# Side-chain replacements in a minibinder against an Asp23/Gls24 family protein

The target was an Asp23/Gls24 family envelope stress response protein from an Anaerolineae bacterium.

Target sequence: MDEHYEMPPGEVIIAPGVLVTIVAMTAQAQPGVLRLSPRTPSPGLGRIRPRGATAEGLRIDLLDDGAVLVEVHVIADPSARLQDLGKVLQTEITRALEHMAGTRVEAVNVFIDEVEFDGAELKS

Starting binder: QPFYPPNSEEYNEAQKKILEKELKKVEKMKMKSEKTERGKEYAIEDLKDFIKTLEEKIEEVKKKQ

Modelled complex:
Amino acid sequence: MDEHYEMPPGEVIIAPGVLVTIVAMTAQAQPGVLRLSPRTPSPGLGRIRPRGATAEGLRIDLLDDGAVLVEVHVIADPSARLQDLGKVLQTEITRALEHMAGTRVEAVNVFIDEVEFDGAELKS
Amino acid sequence: QPFYPPNSEEYNEAQKKILEKELKKVEKMKMKSEKTERGKEYAIEDLKDFIKTLEEKIEEVKKKQ
């Protein structure tokens, strides 16, 4: 992979945008996830360098040793146990990145941004 | 193991704030049926339980500091 710019020398074999795609597909495949949140996560607290990629509901930070930090924001089905959903997403995203990209995952931060209800129509 | 991000304190506080905002929104929702009202009550309990777990984690770090 010869995508230059913001890549450490000789370590990354997968473009950060591909990592975003893997995370997005994996997260959206999980029961209990309705969709990714429609906004880009804000940058982390101050000192994290903007290496990696972002998309709606996703941020991937590439660490100096080639590992990744993942931040994913989801809108959840109210019938799912939220803590369990978070654990499943963490596990499945880690597995997908390690298997498909060979990338060590330092952490997966799962944010439940909203819970959306089918029968939650407010009166107009 | 649950979530294990670097800077767990920052995650715990951020997620807690989001869930507290969402809890207030859900508590105000009106549901069209008794069945969906039960779903709302379950979601409220789940949100509160998650917030409590995060509060406990935040408090544990403060005791060490």
């Amino acid at each position: 992979m010869d995508e230059h710019y913001e890549m450490p020398p000789g370590e990354v074999i997968i473009a950060p945008g591909v990592l975003v795609t893997i995370v997005a597909m994996t997260a959206q495949a999980q029961p209990g996830v309705l969709r990714l949140s429609p906004r880009t996560p804000s940058p982390g607290l101050g000192r994290i360098r903007p290496r990696g990629a972002t998309a709606e509901g996703l941020r991937i930070d590439l660490l100096d040793d080639g590992a990744v930090l993942v931040e994913v924001h989801v809108i959840a089905d109210p019938s799912a146990r939220l803590q369990d959903l978070g654990k499943v997403l963490q596990t499945e995203i880690t597995r997908a990145l390690e298997h498909m990209a060979g990338t060590r995952v330092e952490a997966v931060n799962v944010f439940i941004d909203e819970v959306e209800f089918d029968g939650a129509e407010l009166k107009s | 193991q649950p979530f294990y991000p670097p800077n767990s304190e920052e995650y715990n506080e951020a997620q807690k704030k989001i869930l507290e905002k969402e809890l207030k929104k859900v508590e105000k929702m009106k549901m069209k049926s008794e069945k969906t009202e039960r779903g709302k009550e379950y979601a409220i309990e789940d949100l509160k339980d998650f917030i409590k777990t995060l509060e406990e984690k935040i408090e544990e770090v403060k005791k060490k500091q």

Every structure and effect described here came from computational prediction, not measurement.

## E22Y and D49Q

Binder E22 lay against target E114 and hydrogen-bonded to the backbone of target V115, while binder D49 hydrogen-bonded to target Q83. Were the binder to take on E22Y and D49Q, the predicted result would be a large loss of binding. The variant could not be placed reliably on the target, so the cause remained unclear.

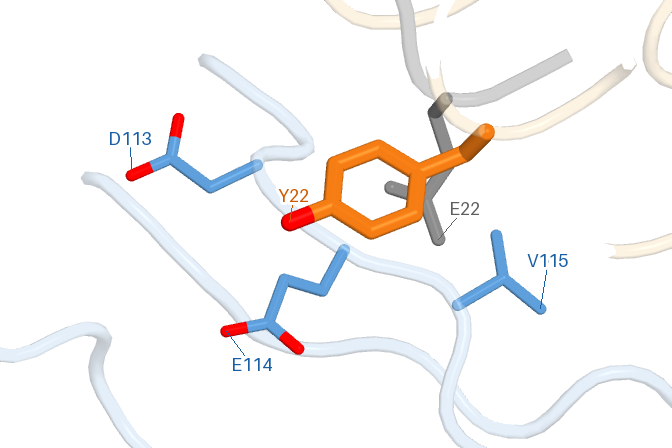
E22Y near target D113, E114 and V115, with the old side chain gray, the new one orange and target residues blue. The close-ups each come from a single predicted structure, whose polar contacts are dashed; only those that persist from model to model count as bonds in the text.

## P5L, L19E and A43P

Binder P5 grazed target A107 and N109, L19 grazed target I112, and A43 rested on target F117. With these replacements, predicted engagement faded sharply, and no dependable binding arrangement emerged. Proline lacks the backbone NH that a helix needs, so A43P may have distorted the second helix.

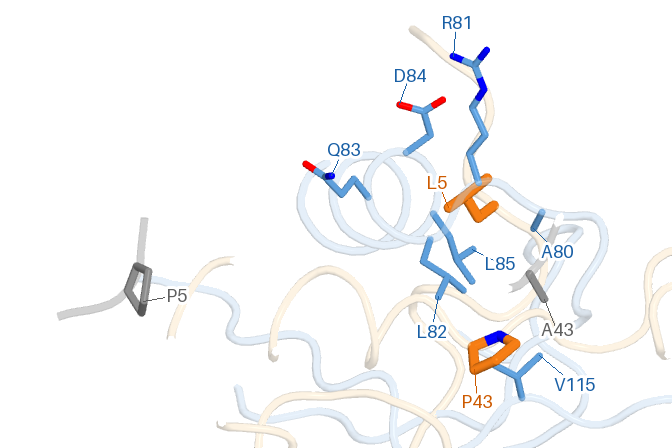
P5L and A43P, with the variant overlaid on the earlier design's pose, and target A80 to L85 and V115.

## M31P and D46Q

Binder M31, in the loop between the helices, touched target F117 and A120. Binder D46 met target R81 and L82, hydrogen-bonding to the latter's backbone. Incorporating both replacements boosted predicted affinity, and they were carried forward.

P31 made no lasting contact, Q46 lay against target P78 and L82, and binder K35 gained a salt bridge to target D118. Proline may have stiffened the loop, or neutral glutamine may have suited the nonpolar surface better than aspartate.

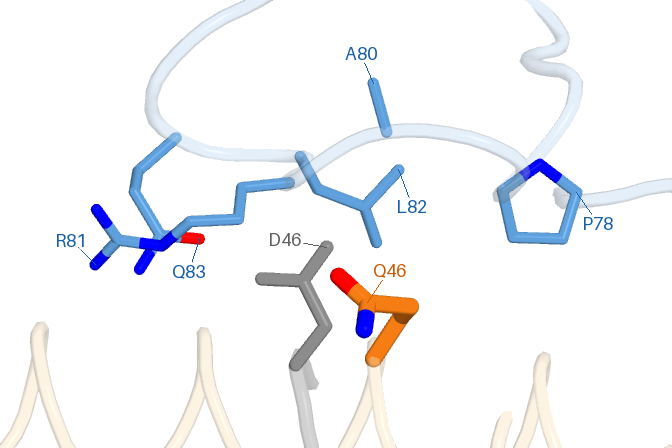
D46Q beside target P78, A80, R81, L82 and Q83.

## P2L and F50S

Binder P2 only brushed target R59, whereas F50 covered target L82, Q83 and I112. The variant was predicted to be a far weaker binder than the best design so far. L2 gained a backbone hydrogen bond to target R59, but S50 reached only target L82. Small, polar serine probably left the hydrophobic patch poorly covered.

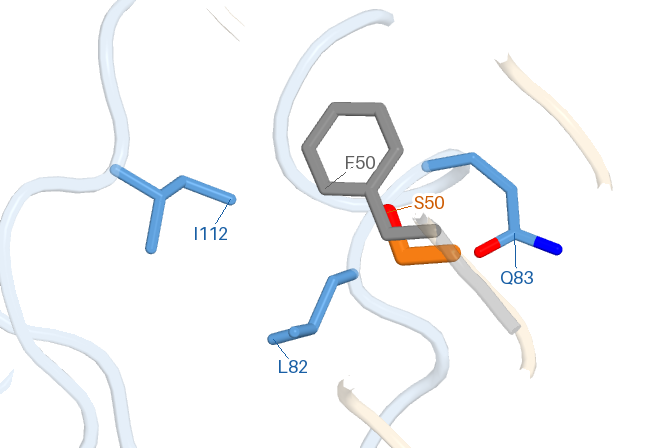
F50S with target L82, Q83 and I112.

## P6T, Y11F and Y42E

Binder P6 rested on target A107. Binder Y11 touched target V110 and F111, and Y42 touched target P78 and S79, each tyrosine also making a backbone hydrogen bond. Taking on all three replacements made little predicted difference, and they were not kept.

The binder shifted and both bonds disappeared, but F11 still covered target N109 to F111, and binder Y4 found target Q83, G86 and K87. The new contacts may have offset the losses.

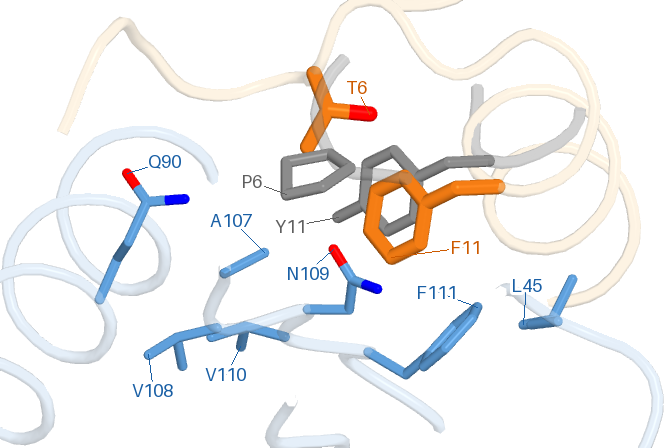
Y11F and P6T near target A107 to F111.

## F3W, Y4A and I18V

Binder F3 lay among target R59, L69, V70, E71 and N109. Binder Y4 bonded through its backbone to target N109 and touched target F111, while I18 spanned target F111 and D113. The variant's modelled engagement faded.

W3 retained only target L69, and neither A4 nor V18 reached target F111. Shortening two side chains plausibly uncovered that aromatic ring.

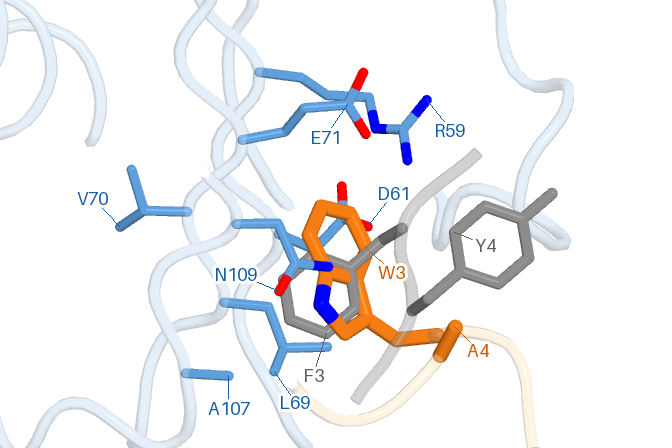
F3W and Y4A near target R59, L69, E71 and N109, with the old binder overlaid on the new pose.

## P6A, G39K and V61I

Binder P6 sat on target A107, G39 skimmed target F117, and V61 had no consistent contact. Incorporating these replacements greatly boosted predicted affinity, making this the best design so far.

A6 still touched target A107, I61 stayed out of the interface, and K39 formed a salt bridge with target E121. Binder K30 and K32 gained hydrogen bonds to the backbone of target K123 and A120, respectively, although the K35 salt bridge vanished. Lysine may have secured the target's tail while favoring a helix more than glycine did, but its share was not isolated.

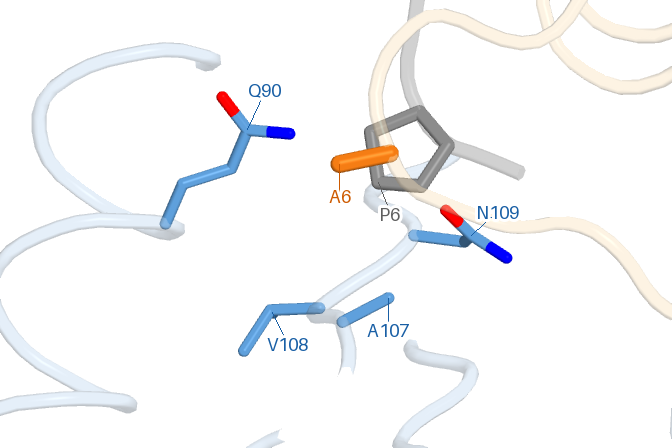
P6A beside target Q90, A107, V108 and N109.

## L19K and K40Q

Binder L19 lightly touched target I112, and K40 lay on target F117. This variant was a weaker predicted binder than the best design so far. Q40 kept its contact, and K19 hydrogen-bonded to the backbone of target I112, while binder Q15 switched from that backbone to target V110. The new bond may merely have displaced an existing one, at the price of a hydrophobic leucine.

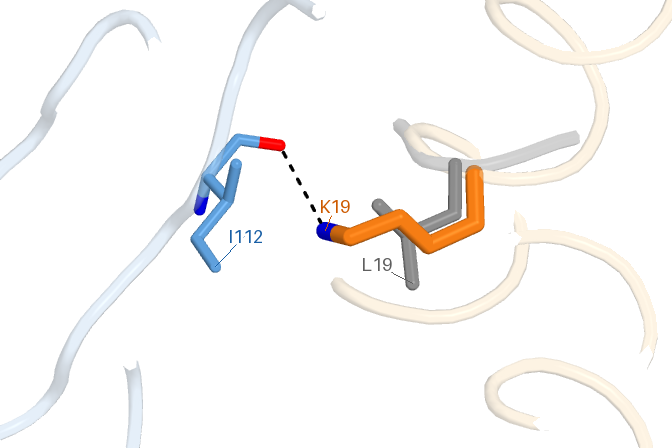
L19K next to target I112.

## Y11F, A14V and P31E

Binder Y11 covered target N109 to F111 and bonded to the backbone of target V110. Binder A14 touched target F111, and P31 grazed target E121 to K123. Were the binder to adopt these replacements, a large loss of binding would be expected.

F11 and V14 kept their packing, but E31 had no stable contact, and binder K32 and T36 lost hydrogen bonds to target A120 and E121. Since Y11F had been tolerated in another combination, suspicion fell on a loosened loop, glutamate near acidic target E121, or valine's poorer fit in a helix.

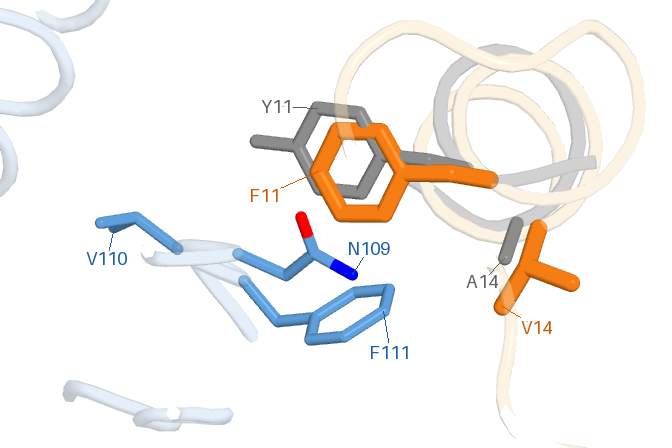
Y11F and A14V with target N109, V110 and F111.

## F3V and E22F

Binder F3 touched target L69, and E22 lay along target E114 and V115, bonding to the latter's backbone. Predicted engagement weakened in this variant. V3 only skimmed the target, and F22 kept its packing but lost the hydrogen bond, which a phenyl ring cannot make. Either loss could have contributed.

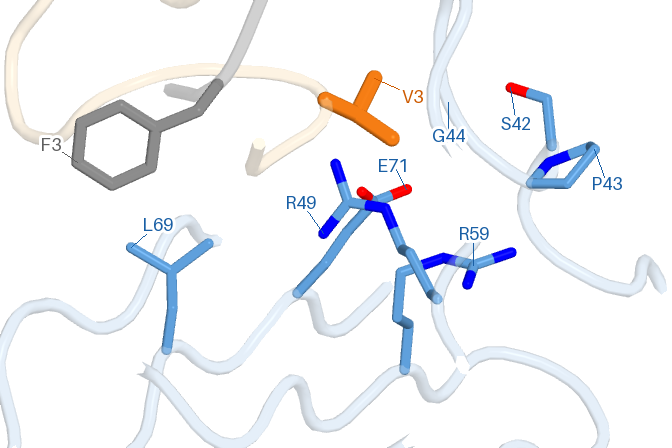
F3V near target R49, R59, L69 and E71.

## Y42F and D49A

Binder Y42 touched target S79, and D49 shared a backbone hydrogen bond with target Q83. Incorporating both replacements left predicted affinity about the same, and neither was kept. Both interactions survived, suggesting that the hydroxyl and carboxylate were dispensable.

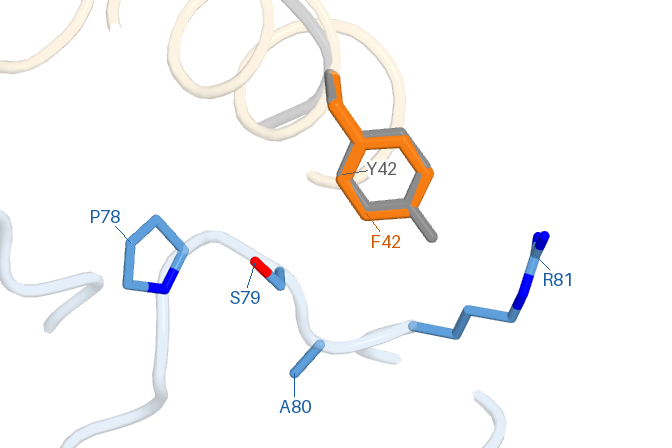
Y42F beside target P78, S79, A80 and R81.

## Y4M and K32W

The backbone of binder Y4 bonded to target N109. Binder K32 ran along target E121 to K123 and hydrogen-bonded to the backbones of target A120 and E121. The variant was modelled as a weaker binder than the best design so far.

M4 made only glancing contact. W32 touched target E121 and L122 without either bond, and binder K30 and T36 lost hydrogen bonds too. The bulky ring probably disturbed the pairing between binder loop and target tail.

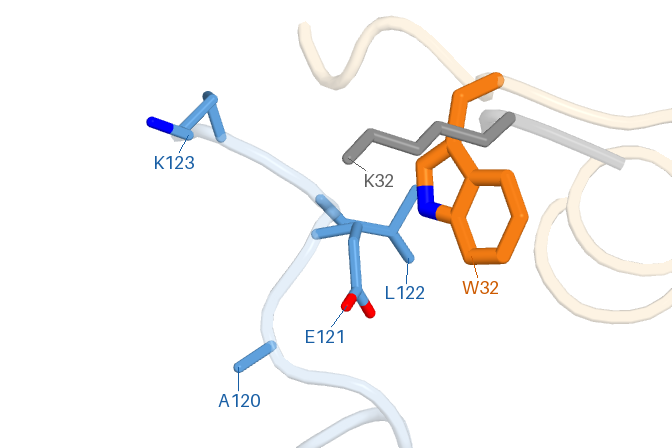
K32W along target A120, E121, L122 and K123.

## M29L and T53S

Binder M29 lay against target F117 and L122, while T53 touched and hydrogen-bonded to target Q83. These replacements produced essentially no predicted change and were set aside. L29 covered the same residues and S53 kept the bond, so a hydrophobic chain and a hydroxyl apparently sufficed.

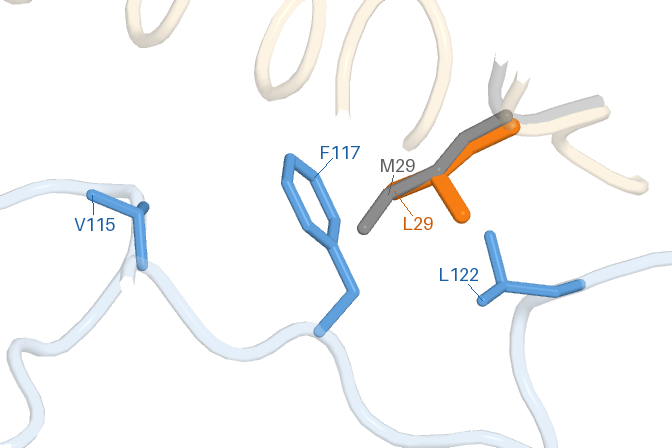
M29L with target V115, F117 and L122.

## A6P and L47Y

Binder A6 touched target A107, and L47 touched target L82. The variant's predicted engagement declined. P6 kept its contact, while Y47 reached target V115 and bonded to its backbone. Binder E22 lost its own hold on that residue and A43 left target F117, suggesting that tyrosine crowded out its neighbors.

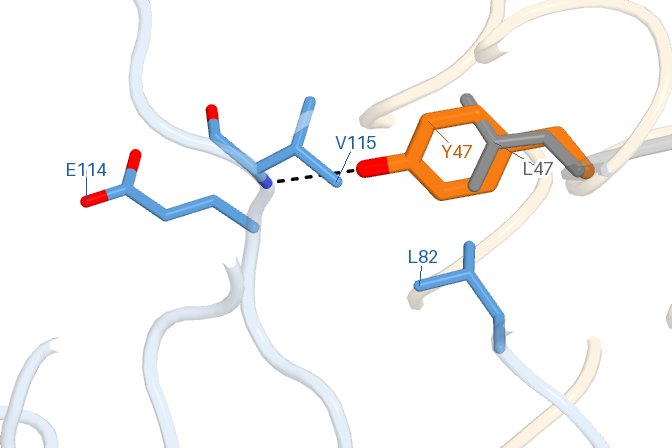
L47Y near target L82, E114 and V115.

## Q1M, Y11D and Y42F

Binder Q1 brushed target P43 and G44, Y11 covered target N109 to F111, and Y42 touched target S79. Incorporating the three replacements scarcely altered predicted affinity, so the best design so far stood.

M1 had no persistent contact, D11 hydrogen-bonded to target N109 and still touched target F111, and F42 spread across target S79 to R81. Binder F3 left target L69, and Y4 moved to target Q90. This end of the binder seemed able to settle in several ways.

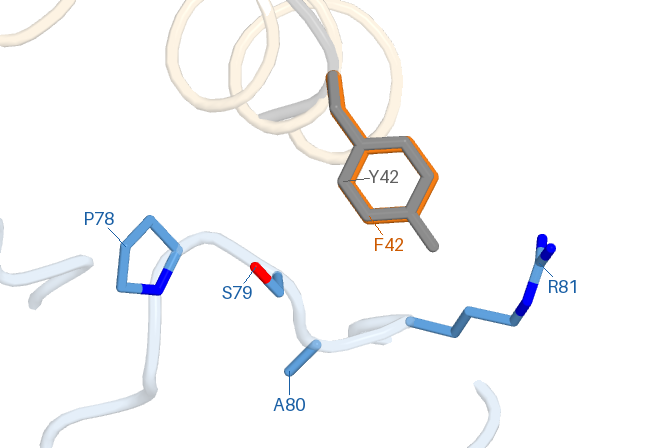
Y42F with target P78, S79, A80 and R81.

## K32P, A43I and F50V

Binder K32 gripped target A120 to K123, A43 rested on target F117, and F50 covered target L82 and Q83. This variant was predicted to bind far more weakly than the best design so far.

P32 hardly reached target E121, and binder K30 lost target K123. V50 kept its partners, while I43 touched target P78, L82, V115 and F117. Proline cannot donate a backbone hydrogen bond and likely broke the loop's pairing, and isoleucine's extra contacts may have reflected crowding.

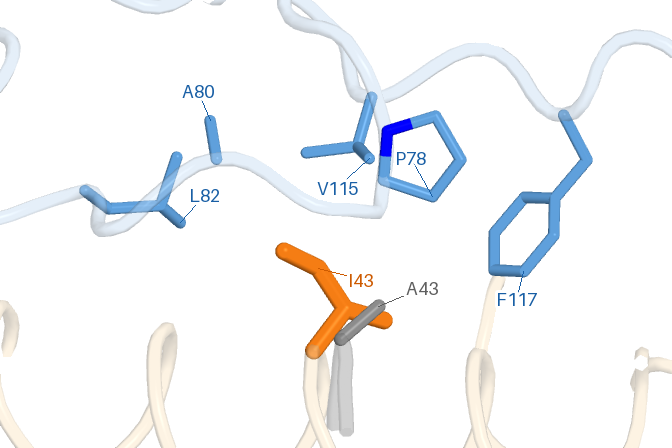
A43I among target P78, A80, L82, V115 and F117.

## Y4W and E22K

Binder Y4 made a backbone hydrogen bond to target N109, and E22 contacted target E114 and V115. Were the binder to take on both replacements, the computed result would be a large loss of binding.

The binder shifted, with W4 settling on target G86, K87 and V110. K22 still bonded to the backbone of target V115 but formed no salt bridge with target E114. Binder K32 and T36 lost hydrogen bonds to the tail, so the shift may have strained distant contacts.

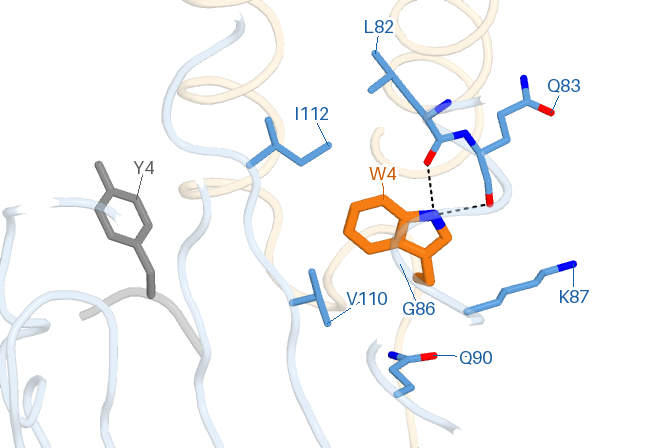
Y4W near target G86, K87, Q90 and V110, with the old binder overlaid on the new pose.

## The final design

The best design overall carried M31P, D46Q, P6A, G39K and V61I. It had a confidently modelled interface and was predicted to bind far better than the starting binder.

Final binder: QPFYPANSEEYNEAQKKILEKELKKVEKMKPKSEKTERKKEYAIEQLKDFIKTLEEKIEEIKKKQ

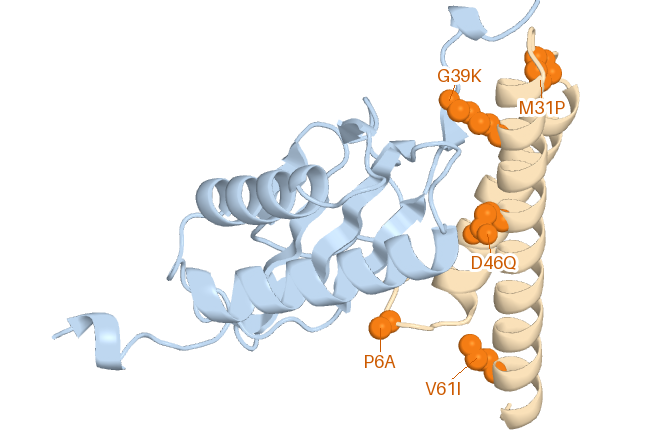
The final complex, with the target pale blue, the binder pale orange and side chains that differ from the start as orange spheres.

## What this target wants from a binder

The predictions favored a first helix running along the target's N109 to V115 strand. Binder Y11, A14 and I18 covered target F111, Q15 and E22 bonded to the strand's backbone, and K25 paired with target E114. On the second helix, they favored hydrophobic L47 and F50 over target L82, neutral Q46 beside them, small A43 against target F117, and a hydroxyl at position 53 for target Q83.

At the target's tail, the favored arrangement combined a hydrophobic binder residue at 29, proline at 31, backbone pairing through K30 and K32, and T36 and K39 facing target E121. Binder positions 11 and 42 tolerated varied side chains.

Predicted binding fell in every variant that replaced binder F3, Y4, L19, E22, K32, A43 or F50, though these changes always came with others. The predictions therefore favored keeping those residues, and avoiding proline within a helix, bulky rings at 32 or 47, and new hydrogen bonds that displaced existing ones.